The target is a quercetin dioxygenase-like cupin family protein from Bacteroidota.

Target sequence: MKQSKEFLLHKEIAVETVGNGVTRQIFGYNSQILLAKITFEKGSIGDVHQHPHVQTSYIESGKFEVMINNSKQILEKGDGFFVPGDTDHGVVCLEAGVIIDTFTPAREDFLK

Starting minibinder sequence: SDEAIFNEVLTNQAENFLEKMMAAGRGLSKKELFDELFDIIYDQMQRYLKLTGMKVEDERLKELIRERIQEVYDRYMRENQ

The predicted pose of the binder on its target:
Amino acid sequence: MKQSKEFLLHKEIAVETVGNGVTRQIFGYNSQILLAKITFEKGSIGDVHQHPHVQTSYIESGKFEVMINNSKQILEKGDGFFVPGDTDHGVVCLEAGVIIDTFTPAREDFLK
Amino acid sequence: SDEAIFNEVLTNQAENFLEKMMAAGRGLSKKELFDELFDIIYDQMQRYLKLTGMKVEDERLKELIRERIQEVYDRYMRENQ
């Protein structure tokens, strides 16, 4: 597994389109952990899916309806959510914004 | 309410994709523009319904999408004329 630089400047990090109105920048990582910045346009959808990685997420800006299994909650700037491994989750962007996702172990599928 | 959020998402999608398509400058006819918007938005709203578990009959969903595209288009043309 590769390792990121110690200092990650947002303007130097590639922006990857990962859905209609959804982009991702991969910040710090090694084999144990990965942090990603996900930017959403209003109305965009982070499709429901699951992964074995445990995820913790923080709403840096905007407003989102977040679904985790059969629970849903509207979250806004300053809120967060927690996704255990192998748990269905998805988001709907209600106001354009940014979600910071951290995964353990690292999402190696993001690193190509 | 669930219905209010559904309508907000539908409107936001129509606005976002219309703005993108107009910015791309492809010279589409109105029919071509509406057909492409419909296809994109229909796919996205089906994902929304699957994600939220909200039930909307398919023909009703299509009707709502067409109406919203027309409304958003008319507003866009007014604001950019």

All structures and outcomes were computed rather than measured, with each effect judged by comparing predicted interfaces.

## Step 1: Y48A

Y48A, in the binder's second helix, ranked lower than the starting design, which remained the current lead. Y48 had rested against V92 on a target strand, and the alanine variant could not be placed reliably. Losing the ring probably removed useful hydrophobic contact.

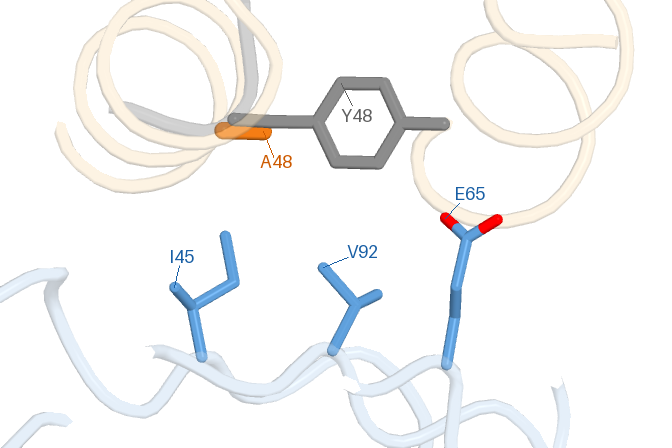
Y48A near target I45, E65 and V92, with the old side chain gray, the new one orange and target residues blue. In every panel, a dashed line is a polar contact in that particular model; the description keeps to bonds found in a majority of the models.

## Step 2: L51Y

With L51Y, the binder was predicted to bind more weakly, so leucine stayed. From helix 2, L51 had met a largely nonpolar patch formed by target V48, M67 and G90. Tyrosine's hydroxyl may suit that patch poorly, but the variant's placement was too uncertain to tell.

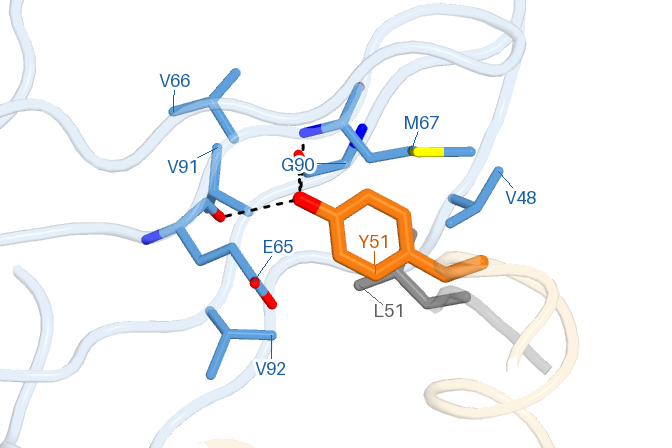
L51Y with target V48, M67, G90 and neighboring residues.

## Step 3: Q13Y+N16H+R47T

Q13Y+N16H+R47T ranked far lower and was dropped. In helix 1, Q13 had hydrogen-bonded to the backbone of target G43, and N16 to target E41. In helix 2, R47 had formed a salt bridge with target D47. No dependable binding arrangement emerged, and the loss cannot be assigned to any one substitution.

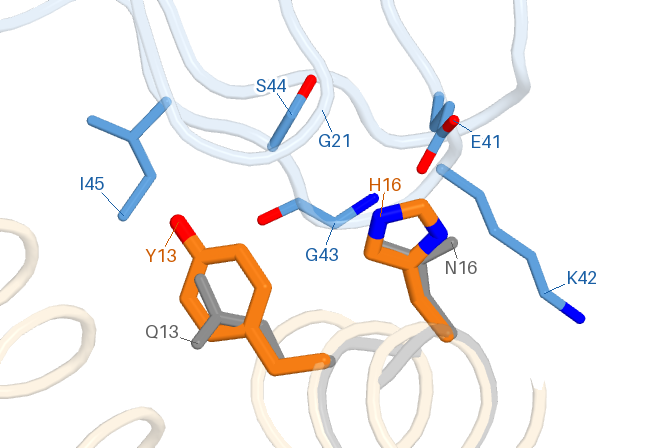
Q13Y and N16H, laid onto the earlier design's pose, near target E41, K42 and G43.

## Step 4: R47A

R47A weakened predicted binding and was not kept. Alanine lacks the reach and charge with which arginine had paired with target D47. That is a plausible cause, although the variant's position on the target was unresolved.

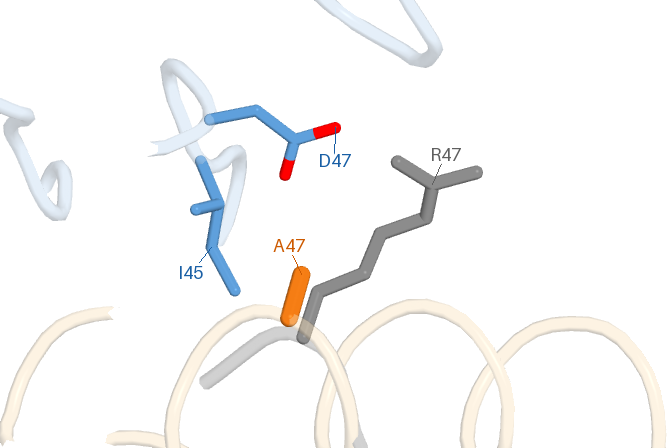
R47A beside target I45 and D47.

## Step 5: N12D

N12D, in helix 1, ranked far higher and became the current lead. Asparagine had touched target K42 and hydrogen-bonded to the backbone of target L94. Aspartate instead lay against target K42 and G43 and made a salt bridge to that loop lysine.

Binder E8 replaced E15 as another partner of target K42, and binder N16 bonded to the lysine's backbone. Binder K50 reached target V48, while binder I5 and V9 loosened their contacts. The gain probably came from better charge pairing around target K42.

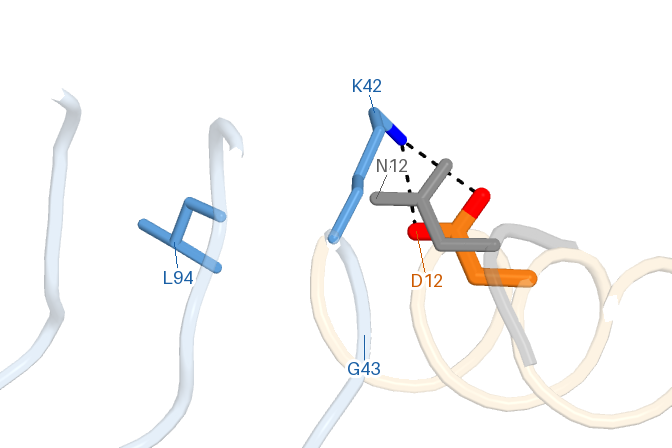
N12D with target K42, G43 and L94.

## Step 6: E8Q+D12N+Q13L

The helix 1 combination E8Q+D12N+Q13L was predicted to bind much more weakly and was discarded. The salt bridges from positions 8 and 12 to target K42 disappeared, and L13 merely touched target G43 where glutamine had made a hydrogen bond. Binder E15 paired with target K42 again, apparently without making up for these losses.

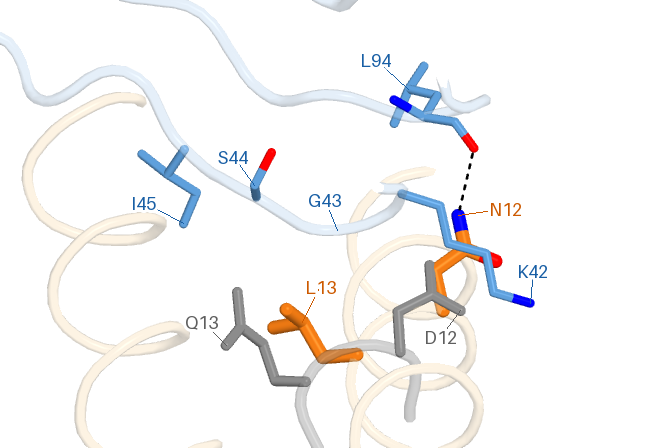
D12N and Q13L near target K42, G43 and L94.

## Step 7: F17S

F17S ranked higher and was carried forward. In helix 1, phenylalanine had leaned on the target's loop residue N20, whereas serine made no lasting contact. Binder K20 gained a hydrogen bond to target N20, and binder N16 settled against target E41. Removing the bulky ring may have let these polar neighbors fit better.

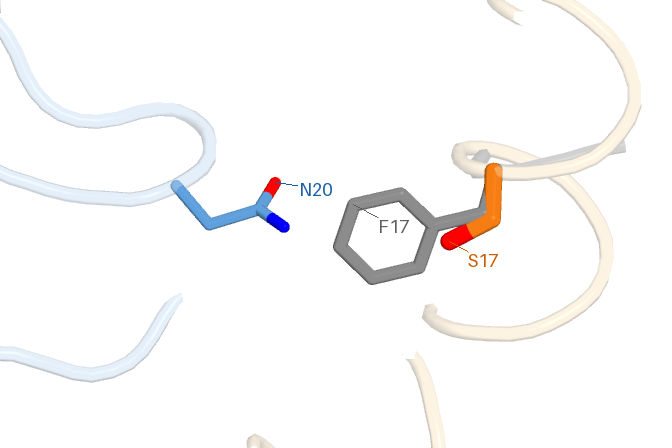
F17S beside target N20.

## Step 8: D2P+V9L+K20I

Predicted binding fell sharply with D2P+V9L+K20I, all in helix 1, and the current lead stood. D2 had paired with target K72, and K20 with target E41 and N20, while V9 had only grazed target G43 and V92. Lost charge pairs or crowding at position 9 could be responsible, but there was no trustworthy model of the complex to inspect.

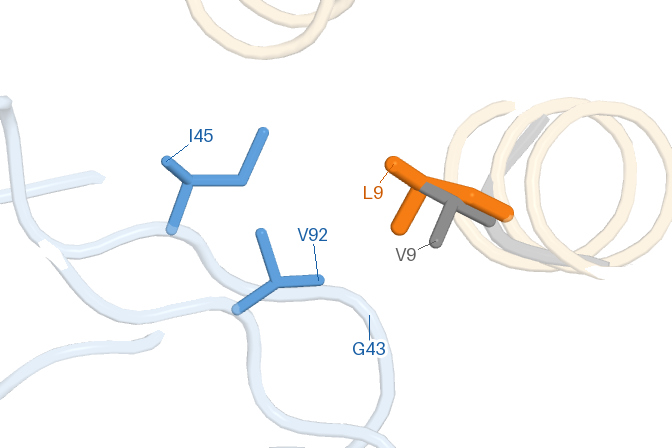
V9L near target G43, I45 and V92.

## Step 9: E8Q+N16D+Y48P

E8Q+N16D+Y48P ranked far lower and was rejected. The variant had no well-defined placement, but chemistry suggests a cost for each change. Q8 cannot form a salt bridge with target K42, and D16 puts an acid where asparagine had bonded to target E41. P48 removes the ring from target V92 and may distort helix 2.

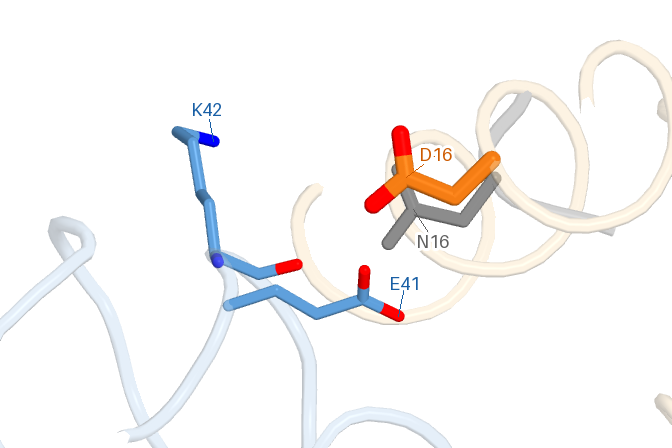
N16D, laid onto the earlier design's pose, beside target E41 and K42.

## Step 10: D2E+I5L+D12I

For D2E+I5L+D12I, the prediction was much weaker binding, and none of the substitutions was retained. E2 preserved the salt bridge to target K72, and L5 met target I74. I12 still touched target K42 but could not pair with its charge, and the bridge from binder E8 vanished too. These losses probably outweighed new helix 2 contacts with target I45 and E65, though D12I was not tested alone.

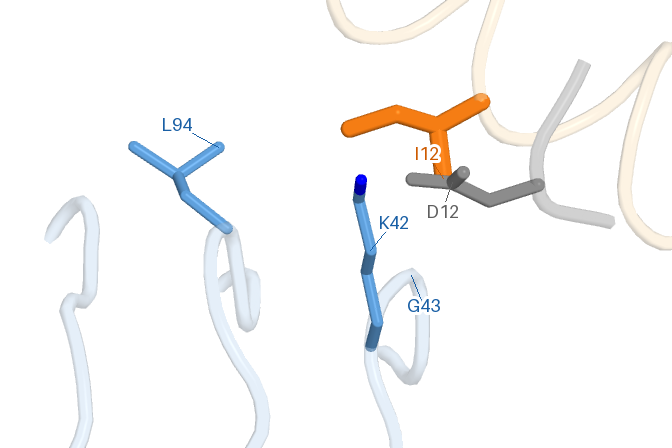
D12I with target K42, G43 and L94.

## Step 11: R47K+L51F+T52S

R47K+L51F+T52S, in helix 2, ranked higher and became the current lead. F51 kept leucine's contacts with target V48, M67, G90 and V91 and extended to target E65, V66, K72 and V92. S52 made a backbone hydrogen bond to target K72. K47 lay along target I45 and D47, while binder K50 took over the salt bridge to that aspartate. Broader coverage of the strands may have helped, but the credit belongs to the set.

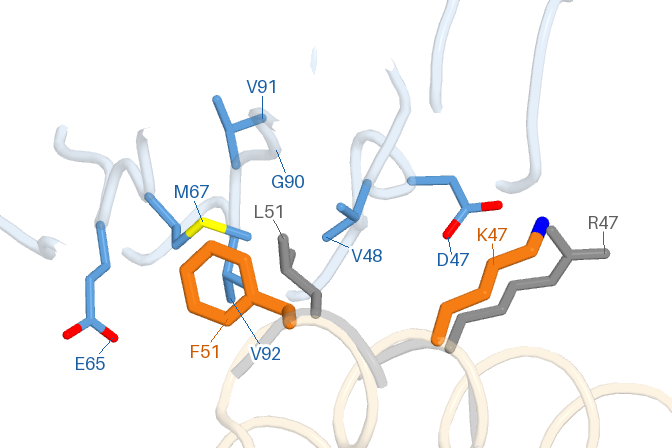
L51F and R47K with target D47, V48, M67, V92 and neighboring residues.

## Step 12: D12N

On its own, D12N was predicted to bind more weakly, so aspartate stayed. Asparagine preserved the contacts with target K42 and G43 but lost the salt bridge. Because the two side chains are similar in shape, this comparison points to the negative charge as the useful feature.

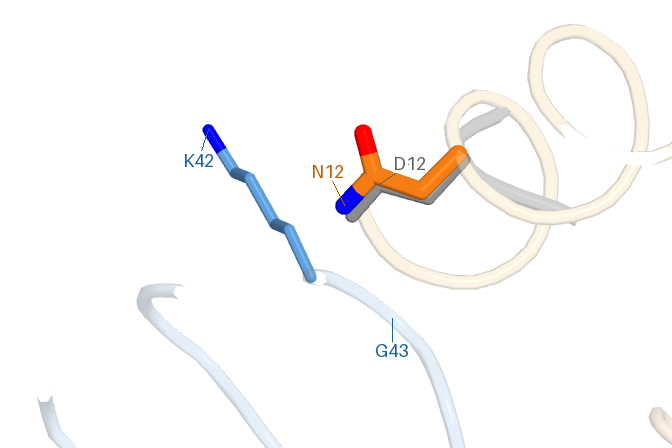
D12N beside target K42 and G43.

## Step 13: V9W

V9W ranked far lower than the current lead and was set aside. Valine had scarcely reached the target, whereas tryptophan pressed against target I45 and hydrogen-bonded to the backbone of target G43. However, binder E8 and D12 both lost their bridges to target K42. The large ring seems to have made its contacts at the expense of more valuable ones.

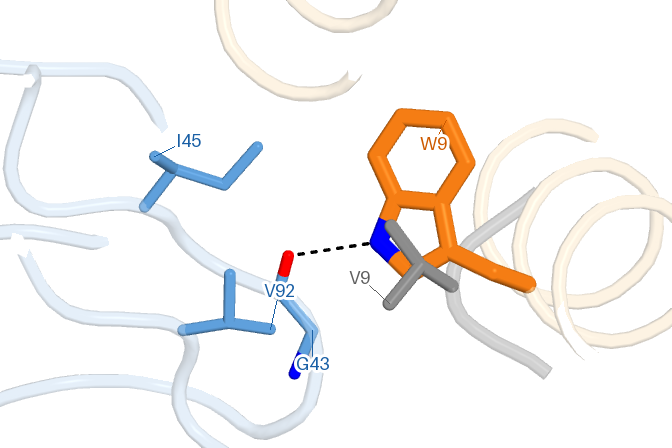
V9W near target G43, I45 and V92.

## Step 14: F51V

F51V left the ranking essentially unchanged, and F51 was retained. Valine still touched target V48, G90, V91 and V92 but gave up target E65, V66, M67 and K72. The ring's wider reach may therefore add little, or a new contact between binder Y48 and target I45 may have compensated.

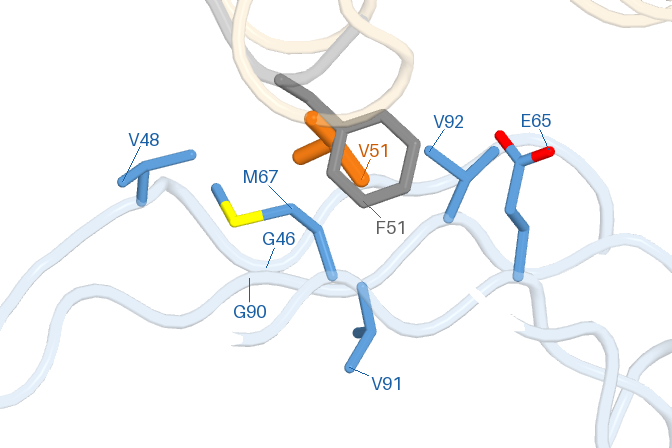
F51V with target V48, M67, G90, V91 and V92.

## Step 15: D2Y+D12N+Q44E

D2Y+D12N+Q44E was predicted to bind far more weakly and was not adopted. Position 2 lost its salt bridge to target K72, and position 12 its bridge to target K42. Binder S52 also lost its bond to target K72, while E44 touched target N20 as glutamine had. The drop exceeded that of D12N alone, suggesting a further cost from one or both of the other substitutions.

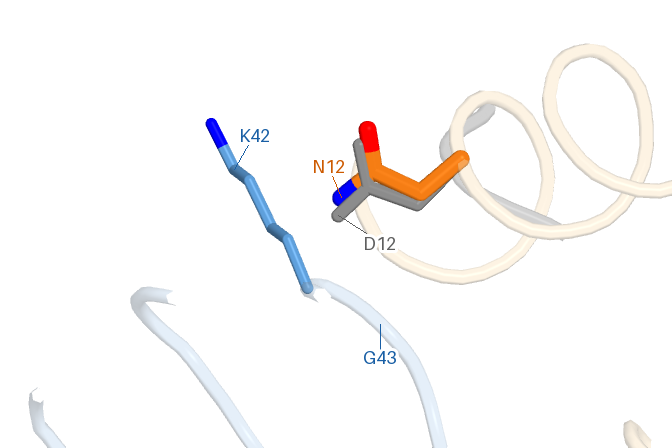
D12N next to target K42 and G43.

## Step 16: K47E

The charge reversal K47E ranked lower, leaving lysine in place. Glutamate kept the contacts with target I45 and D47 and added a hydrogen bond to the backbone of target V48. It also brought negative charge close to target D47, whose salt bridge with binder K50 was lost. Unfavorable electrostatics is the likely explanation.

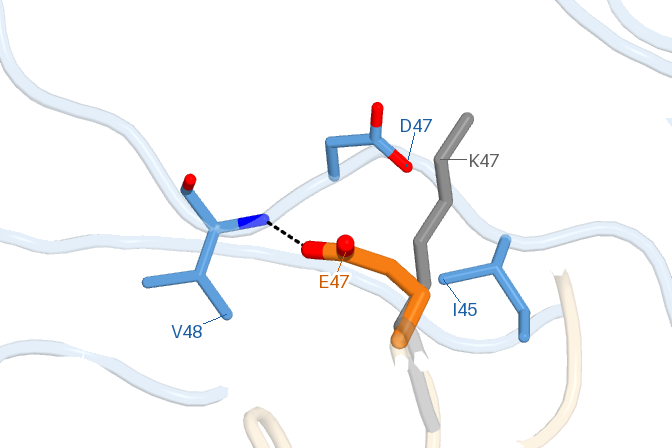
K47E with target I45, D47 and V48.

## Step 17: Y48F

Y48F ranked about level with the current lead, which kept its tyrosine. Either ring rested on target V92. Together with the lower rank of Y48A, this suggests that the ring mattered and the hydroxyl was dispensable.

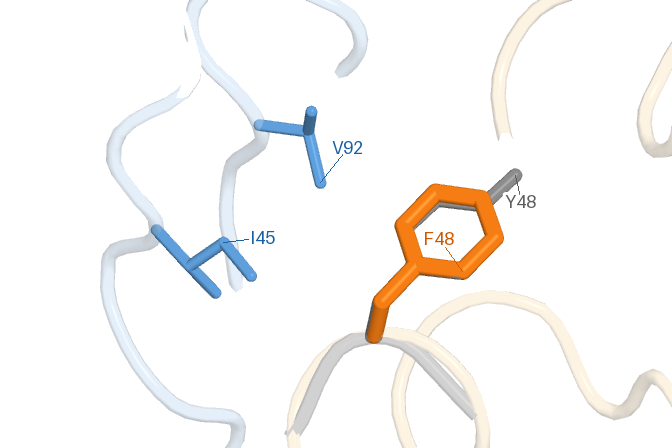
Y48F beside target I45 and V92.

## The resulting design

The best design carried N12D+F17S+R47K+L51F+T52S. It ranked far higher than the start, and its interface was predicted with confidence.

Final sequence: SDEAIFNEVLTDQAENSLEKMMAAGRGLSKKELFDELFDIIYDQMQKYLKFSGMKVEDERLKELIRERIQEVYDRYMRENQ

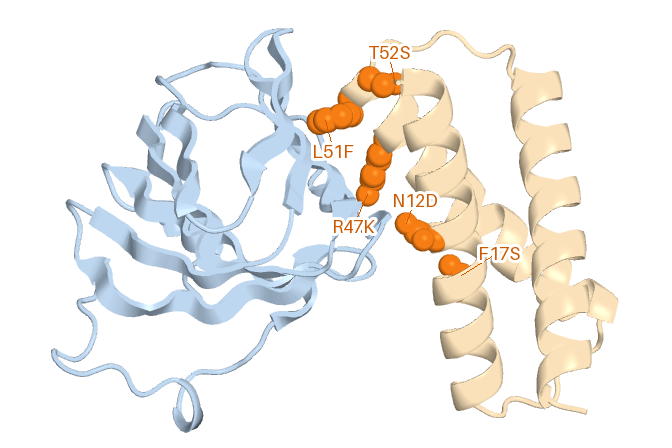
The final complex, with the target pale blue, the binder pale orange and side chains that differ from the start as orange spheres.

## What this target wants from a binder

On helix 1, the predictions most clearly favored aspartate at position 12, paired with target K42 alongside binder E8. Polar contacts from binder Q13, N16 and K20 to the target's E41–G43 stretch, and from binder D2 to target K72, accompanied the best ranking, although these positions were changed only in groups. At position 17, a small polar serine was preferred to phenylalanine.

On helix 2, they favored a basic residue at position 47, near target D47 and supported by binder K50. Position 48 suited an aromatic ring over target V92. Position 51 suited a nonpolar side chain against target V48 and G90–V92, with valine serving about as well as phenylalanine.

The predictions disfavored a neutral residue at binder position 12, tryptophan at 9, alanine or glutamate at 47, alanine at 48 and tyrosine at 51. Added contacts did not pay off in variants that lost the salt bridges from binder E8 and D12 to target K42.